The target is a DUF2442 domain-containing protein from the Bacteroidota/Chlorobiota group.

Target sequence: MYKKLQHSIHKITSVKVVGPYQLDIRFSDNERKLIDFRPVLSREMYAPLRDVTFFNQVTLDKEVHTIVWPNGADFEPTLLYNWEEYKEELIQRARE

Starting minibinder sequence: PSEREREIERLLQEVRRARGEAEELPDEEVVERAIALLERAAENGIVSEDKARETRKLMQWMSPDQILRFLLKLFRKALNQ

Predicted starting complex, target first:
């Protein structure tokens, strides 16, 4: 069981689709992350995101300060900010 | 505002309150409060029974924080219909 994420202090301020399953994400501290989501889309809760047309419908939710899809799926901003540290945990949970 | 809109606003207030308290509550209590709000929304016709059932299934895969964000978005969507 991985550690519970703290409440995020990193707010997402913009999102742009830049390739198949790839997002350019900017945070409130002006950090920019280019993230490939393909490694984690095997998880059941993200199954609809495997359709690239649906994936491209991502938007920024300004109340919760993260990226969201029309079905309500989202990611924790701190997880996205520290993607390289957490992606292996997410991939492992998806196999379970 | 209509009675429906007032009930949706009350649901939103409850979700926002739970989000502010979530770090100080056991995860199970957060999830129980979220389920109660979803059931209340279904009972009042704010979300369909099918949507509530689908949402309950998805909650199995979500953290308590994700659940609360999901409900917030669901109820906001209902308010804007």
């Amino acid at each position: 069981m991985y550690k519970k994420l703290q409440h995020s202090i990193h707010k997402i301020t913009s999102v742009k689709v830049v390739g198949p399953y790839q997002l350019d994400i900017r945070f409130s501290d002006n950090e920019r992350k280019l993230i490939d989501f393909r490694p984690v889309l095997s998880r059941e809760m993200y199954a609809p995101l495997r359709d690239v047309t649906f994936f491209n419908q991502v938007t920024l939710d300004k109340e919760v300060h993260t990226i969201v899809w029309p079905n309500g799926a989202d990611f924790e901003p701190t997880l996205l900010y520290n993607w390289e540290e957490y992606k292996e945990e997410l991939i492992q949970r998806a196999r379970e | 505002p209509s009675e429906r809109e007032r009930e949706i606003e009350r649901l939103l207030q409850e979700v926002r309150r739970a989000r502010g308290e979530a770090e100080e509550l056991p995860d199970e209590e957060v999830v129980e409060r979220a389920i109660a709000l979803l059931e209340r929304a279904a009972e009042n016709g704010i979300v369909s029974e099918d949507k509530a059932r689908e949402t309950r299934k998805l909650m199995q895969w979500m953290s308590p924080d994700q659940i609360l964000r999901f409900l917030l978005k669901l109820f906001r969507k209902a308010l804007n219909q």

All structures here are computed, so every effect on binding is a prediction rather than a measurement.

## Step 1

Are the binder mutations Asp65Gln, Arg69Lys and Lys77Ile bad news for binding?

Prediction: Yes, binding suffers badly, and the starting design remains the parent, the best so far.

The variant has no reliable pose. In the parent, Arg69 of helix 4 forms salt bridges with target Asp74 and Glu76, which lysine may struggle to span. Losing these could outweigh removing Asp65's repulsion with target Glu76. Lys77 only grazes target Pro70.

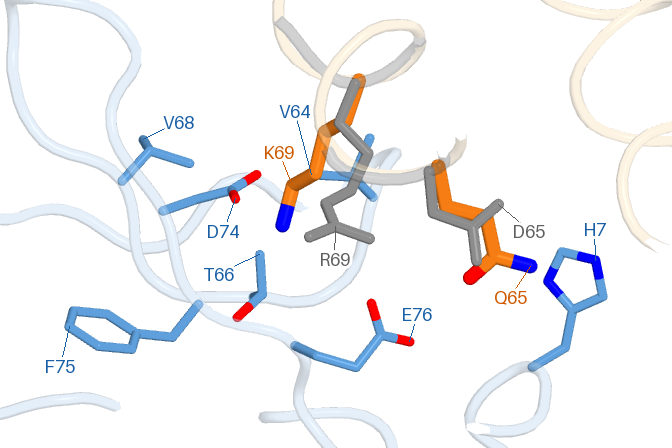
Arg69Lys and Asp65Gln overlaid on the parent's pose near target Asp74 and Glu76, with old side chains gray, new ones orange and target residues blue. Only one of the repeated predictions is pictured each time, with dashes for its possible hydrogen bonds; the text counts only contacts that most of the models share.

## Step 2

Is binding lower or higher after Lys73Leu and Lys77Arg?

Prediction: Lower, so the parent stays.

Lys73, in helix 4, pairs with target Asp74, hydrogen-bonds to the target's Gly72 backbone and packs against it and Val68. Leucine keeps only the Val68 contact. Arg77 gains packing and a backbone hydrogen bond at target Pro70, apparently too little to compensate.

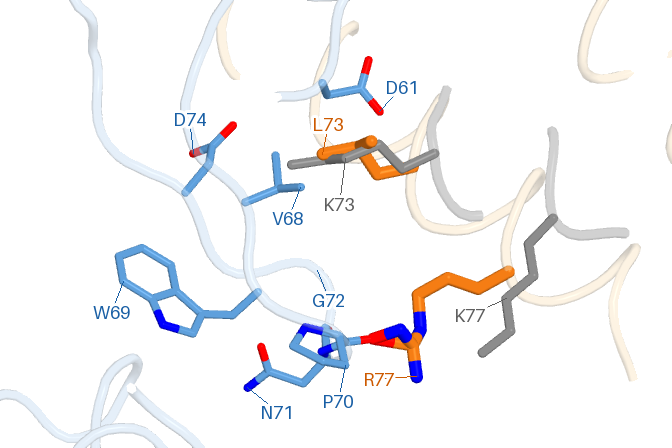
Lys73Leu and Lys77Arg with target Val68, Pro70, Gly72 and Asp74.

## Step 3

Do Glu23Asp and Trp61Ser sacrifice binding strength?

Prediction: Yes, strength drops, and neither is kept.

Trp61, in helix 3, rests against target Glu44 and Met45, whereas little serine only brushes Arg43 and Met45. In helix 1, Asp23 loses Glu23's contact with target His7. Binder Gln66 also loses its hydrogen bond to the target's Asp74 backbone. Either shortening could be responsible.

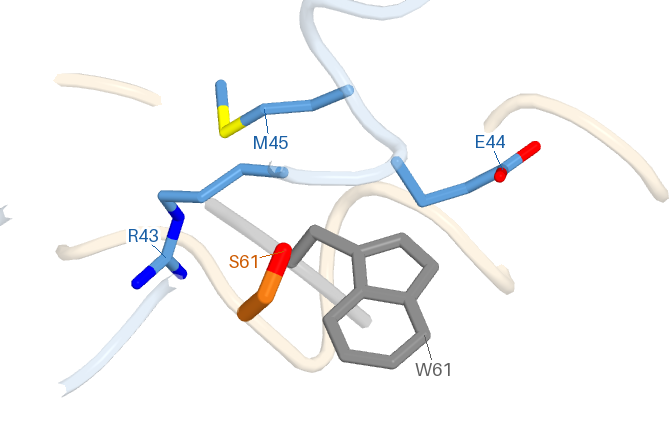
Trp61Ser beside target Arg43, Glu44 and Met45.

## Step 4

What is the verdict on Lys73Trp with Arg76Tyr: tighter, looser or the same?

Prediction: Much looser, leaving the parent in place.

No dependable complex emerges. The parent's Arg76, in helix 4, bridges to target Asp61 and Glu63, while Lys73 pairs with target Asp74. Neutral aromatic rings cannot form these salt bridges, which probably matters on such an acidic surface.

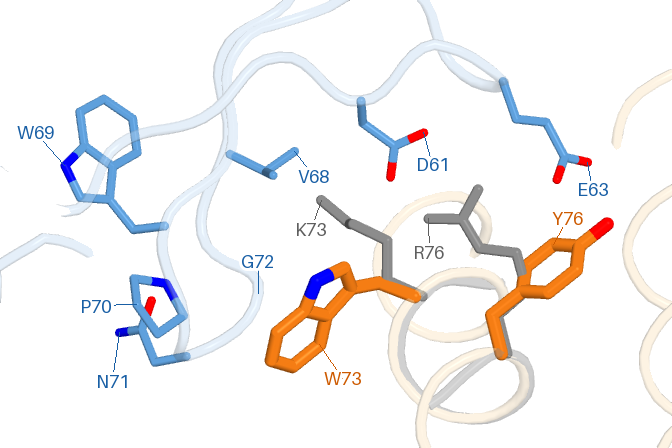
Lys73Trp and Arg76Tyr overlaid on the parent's pose near target Asp61, Glu63 and Val68.

## Step 5

Do Asp65Lys and Phe70Met leave the binder binding better or worse than the parent?

Prediction: Far worse, and both are dropped.

Lysine at 65 ought to suit nearby target Glu76, yet the pose becomes uncertain. Phe70, in helix 4, lies against target Gly72. Glycine leaves backbone exposed for a flat ring to cover, and flexible methionine may do this poorly.

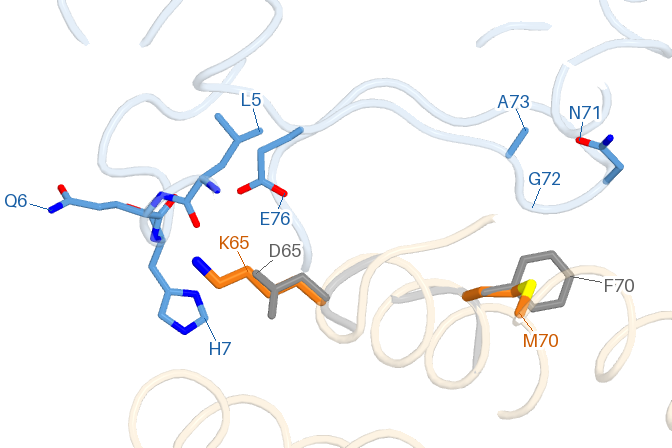
Phe70Met and Asp65Lys overlaid on the parent's pose near target Gly72 and Glu76.

## Step 6

Do Arg16Met and Lys73Leu spell trouble for binding?

Prediction: Yes, serious trouble, so the parent stands.

The binder cannot be placed reliably. Methionine cannot make the salt bridge from Arg16, in helix 1, to target Glu63, and leucine again removes the charge facing target Asp74. The fall exceeds step 2's, hinting that Arg16 matters, though Arg77 is also absent here.

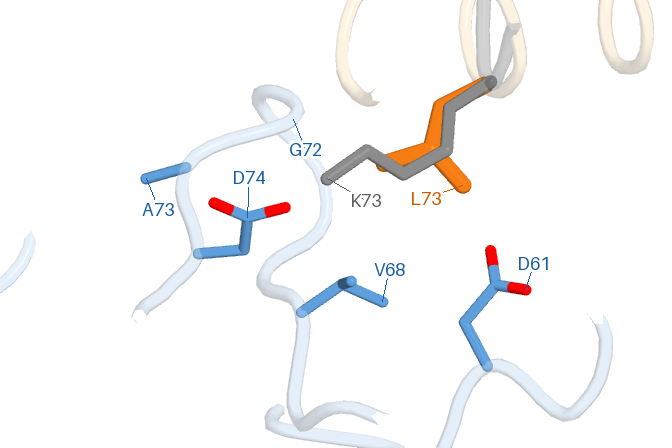
Lys73Leu overlaid on the parent's pose near target Val68, Gly72 and Asp74.

## Step 7

Does binding go down or up with Phe70Leu and Arg76Lys?

Prediction: Sharply down, and neither is retained.

Both look conservative, but no convincing pose results. Leucine lacks the flat face that covers target Gly72. Lysine keeps the charge but lacks arginine's broad guanidinium group, which may be needed to engage target Asp61 and Glu63 together.

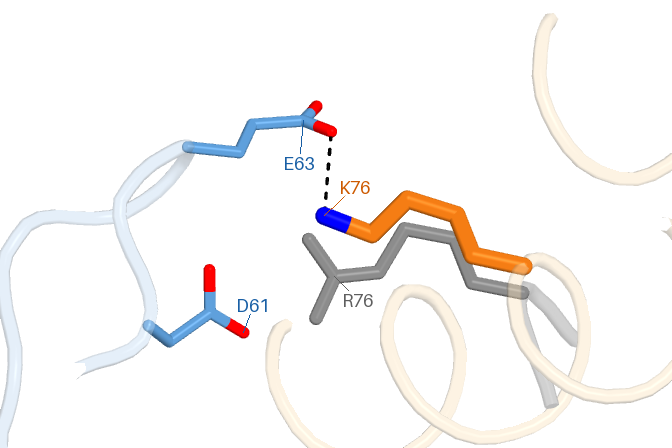
Arg76Lys with target Asp61 and Glu63.

## Step 8

Do Arg16His and Glu23Ser cost binding strength?

Prediction: Yes, a great deal, and the parent is unchanged.

The docking is again unreliable. Histidine is shorter than arginine and mostly neutral, a poor partner for target Glu63, and serine may not reach target His7. Helix 1 plausibly loses both its holds.

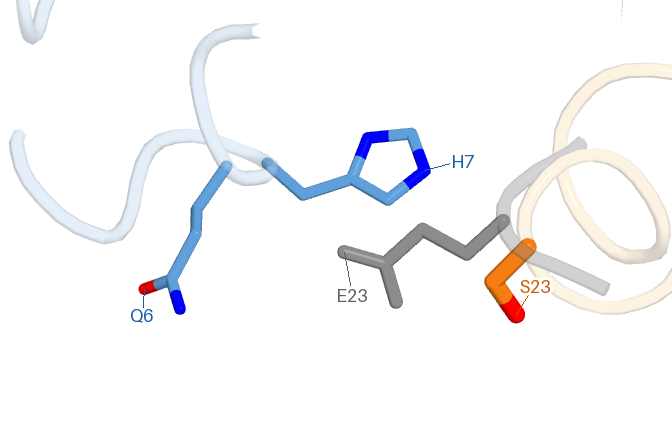
Glu23Ser overlaid on the parent's pose near target Gln6 and His7.

## Step 9

Tighter, looser or the same with Glu23Asp, Ser63Phe and Lys73Arg?

Prediction: Tighter, and this variant becomes the parent.

Arg73 keeps lysine's salt bridge to target Asp74 and packing on Val68, while adding a bridge to Asp61 and a hydrogen bond to Thr66. Asp23 now hydrogen-bonds to target His7, unlike in step 3, so its effect seems to depend on context. At loop position 63, where serine made no lasting contact, phenylalanine meets target Tyr2 and Leu5.

Elsewhere, binder Arg19 reaches target Val64, and Trp61 slips off target Met45. Arg73's network is an attractive explanation, but no mutation is isolated.

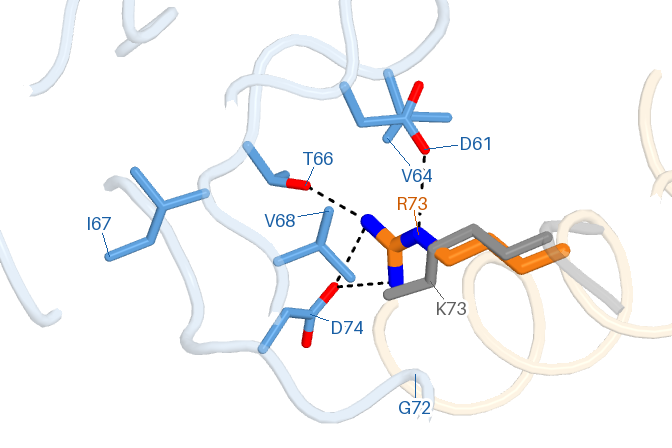
Lys73Arg among target Asp61, Thr66, Val68 and Asp74.

## Step 10

Compared with the parent, is binding better or worse after Leu58Glu and Phe70Leu?

Prediction: Much worse, so both are discarded.

Leu70 fails to keep the ring's contact with target Gly72. Binder Asp23 loses target His7 and Arg73 stops packing on target Asp74, although Trp61 regains target Met45. Neither residue at 58, in helix 3, steadily touches the target, so contacts do not explain that mutation's role.

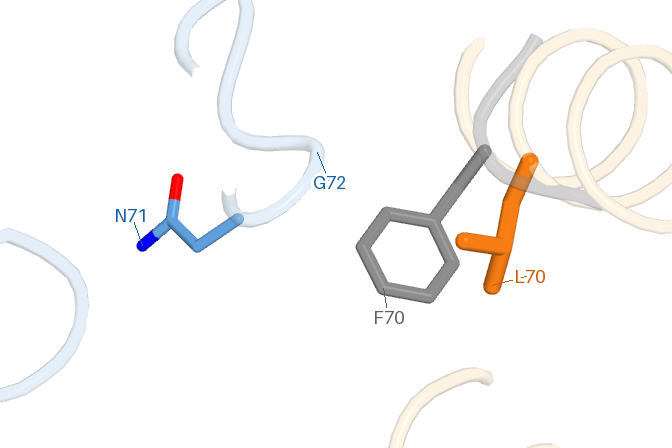
Phe70Leu beside target Asn71 and Gly72.

## Step 11

Are Trp61Glu and Lys77Arg bad news for binding?

Prediction: No, binding rises, and both pass into the new parent.

Trp61 by now only skims the target. Glu61 packs against target Arg43 and Glu44 and hydrogen-bonds to the backbone of Glu44 and Met45, despite Glu44's like charge. Glutamate may offer reach that serine lacked and hydrogen-bond acceptors that tryptophan lacks.

Binder Lys57 gains a salt bridge to target Glu44, and Leu58 packs against that residue too. Arg77 bonds to the target's Pro70 backbone, where lysine had no stable contact. Either mutation may contribute.

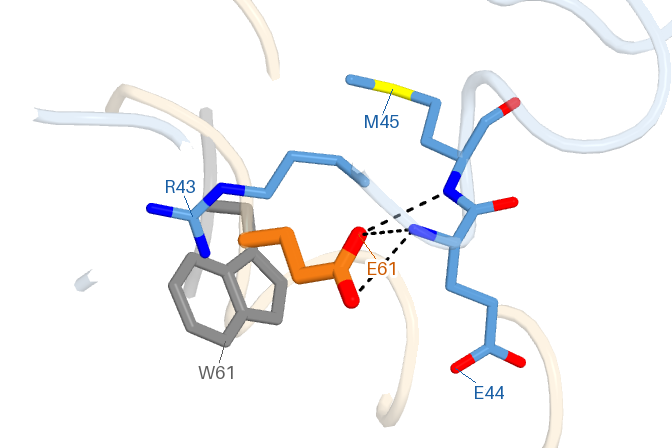
Trp61Glu beside target Arg43, Glu44 and Met45.

## Step 12

Is binding lower or higher after Gln66Asn and Arg73Lys?

Prediction: Far lower, and the parent holds.

No trustworthy pose is found. Gln66, in helix 4, hydrogen-bonds to target Tyr46 and Asp74 and packs on Met45, so asparagine may fall short. Lysine at 73 probably thins arginine's network, but it allowed a pose in the starting design, which casts suspicion on Asn66 or the combination.

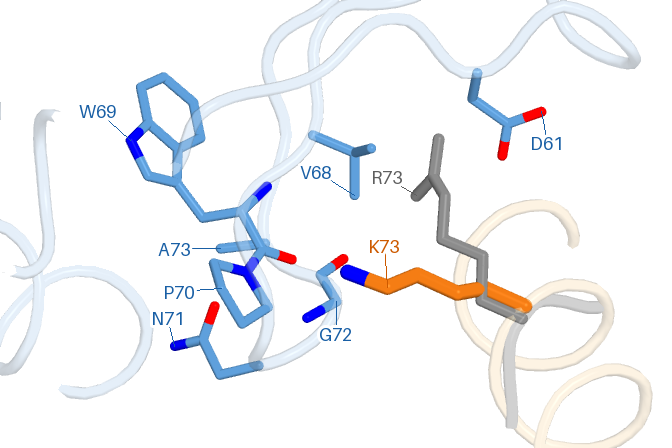
Arg73Lys overlaid on the parent's pose near target Asp61, Val68 and Gly72.

## Step 13

Do Glu61Tyr and Arg73Val give up binding strength?

Prediction: Yes, heavily, and neither goes forward.

Val73 only grazes target Asp61 and Val68, losing all of arginine's polar contacts. Tyr61 still packs on target Glu44 but trades glutamate's hydrogen bonds for a backbone bond with target Arg43. Salt bridges from binder Lys57 to target Glu44 and binder Arg69 to target Glu76 also vanish, suggesting wider loosening.

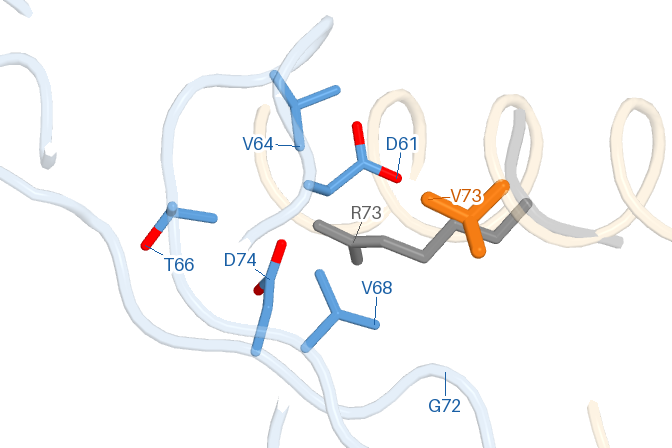
Arg73Val among target Asp61, Thr66, Val68 and Asp74.

## Step 14

What is the verdict on Arg73Ala with Arg77Leu?

Prediction: Much looser binding, so the parent stays.

Ala73 scarcely reaches target Gly72, and leucine's side chain cannot hydrogen-bond to the target's Pro70 backbone. Binder Glu61 also loses its hold on target Arg43 and Glu44, so stripping helix 4 of these arginines may unseat helix 3.

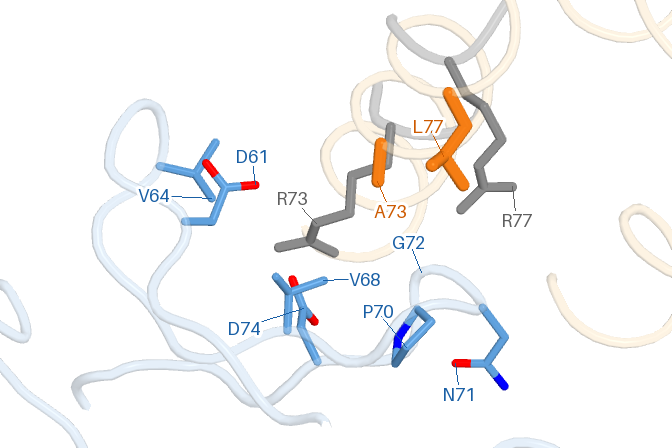
Arg73Ala and Arg77Leu with target Asp61, Pro70, Gly72 and Asp74.

## Step 15

Do Arg19Ile and Phe63Ser leave binding better or worse than in the parent?

Prediction: Better, and both are carried forward.

Phe63, which has shifted to target Arg93, gives way to the original serine, now hydrogen-bonded to target Glu76. In helix 1, Ile19 touches target Val64 more lightly than arginine did. Binder Arg73 gains packing on target Gly72, while Gln66 loses it on target Met45. The new hydrogen bond may help, but these mixed changes explain the gain only partly.

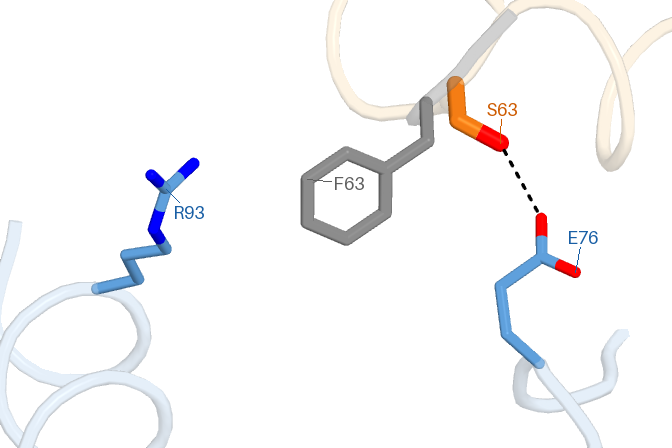
Phe63Ser with target Glu76 and Arg93.

## Step 16

Do Asp23Phe and Arg73Glu spell trouble for binding?

Prediction: Yes, binding falls steeply, and both are rejected.

The variant finds no credible pose. Glu73 would put negative charge between target Asp61 and Asp74, probably turning attraction into repulsion. Phenylalanine cannot reproduce Asp23's hydrogen bonds to target His7 and its backbone.

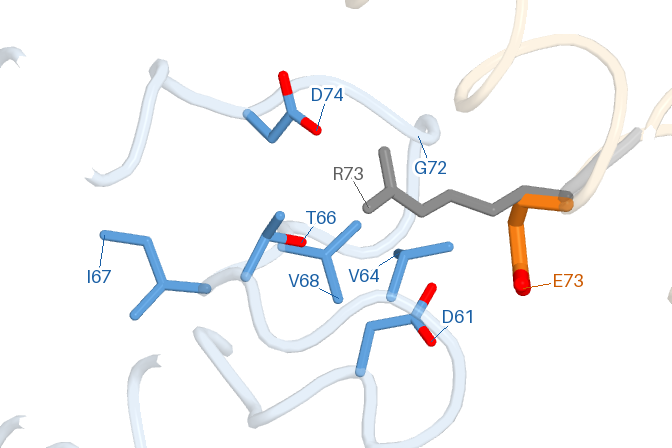
Arg73Glu overlaid on the parent's pose near target Asp61, Thr66 and Asp74.

## What the target wants

The best design comes from step 15 and carries Arg19Ile, Glu23Asp, Trp61Glu, Lys73Arg and Lys77Arg. It has a confidently modeled interface and is predicted to bind far better than the starting design.

Final sequence: PSEREREIERLLQEVRRAIGEADELPDEEVVERAIALLERAAENGIVSEDKARETRKLMQEMSPDQILRFLLRLFRRALNQ

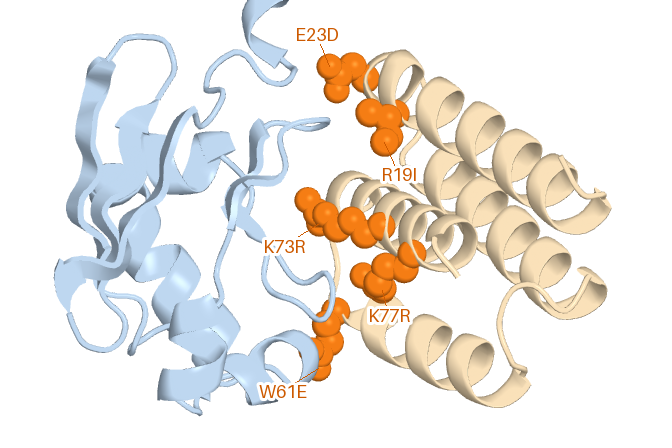
The final complex, with the target pale blue, the binder pale orange and side chains that differ from the start as orange spheres.

The predictions favor arginines facing the target's acidic residues: binder Arg73 with target Asp61 and Asp74, Arg69 with Asp74 and Glu76, Arg76 with Asp61 and Glu63, and Arg16 with Glu63. Helix 4 carries most of the interface, also supplying a flat Phe70 over target Gly72, a long polar Gln66 for target Tyr46 and Asp74, and Leu72 against target Glu63.

Around this core, they favor hydrogen-bonding side chains: binder Asp23 at target His7, Glu61 at the target's Glu44 and Met45 backbone, and Ser63 at target Glu76. Binder Leu58 and Met62 add nonpolar packing on target Met45. Support for Ile19 and Arg77 is weaker, as neither is among the final design's main contacts.

The predictions disfavor nonpolar or acidic residues at binder position 73, lysine in place of the central arginines, and loss of the ring at 70. Every step combines mutations, so these preferences are inferred from recurring patterns and modeled contacts.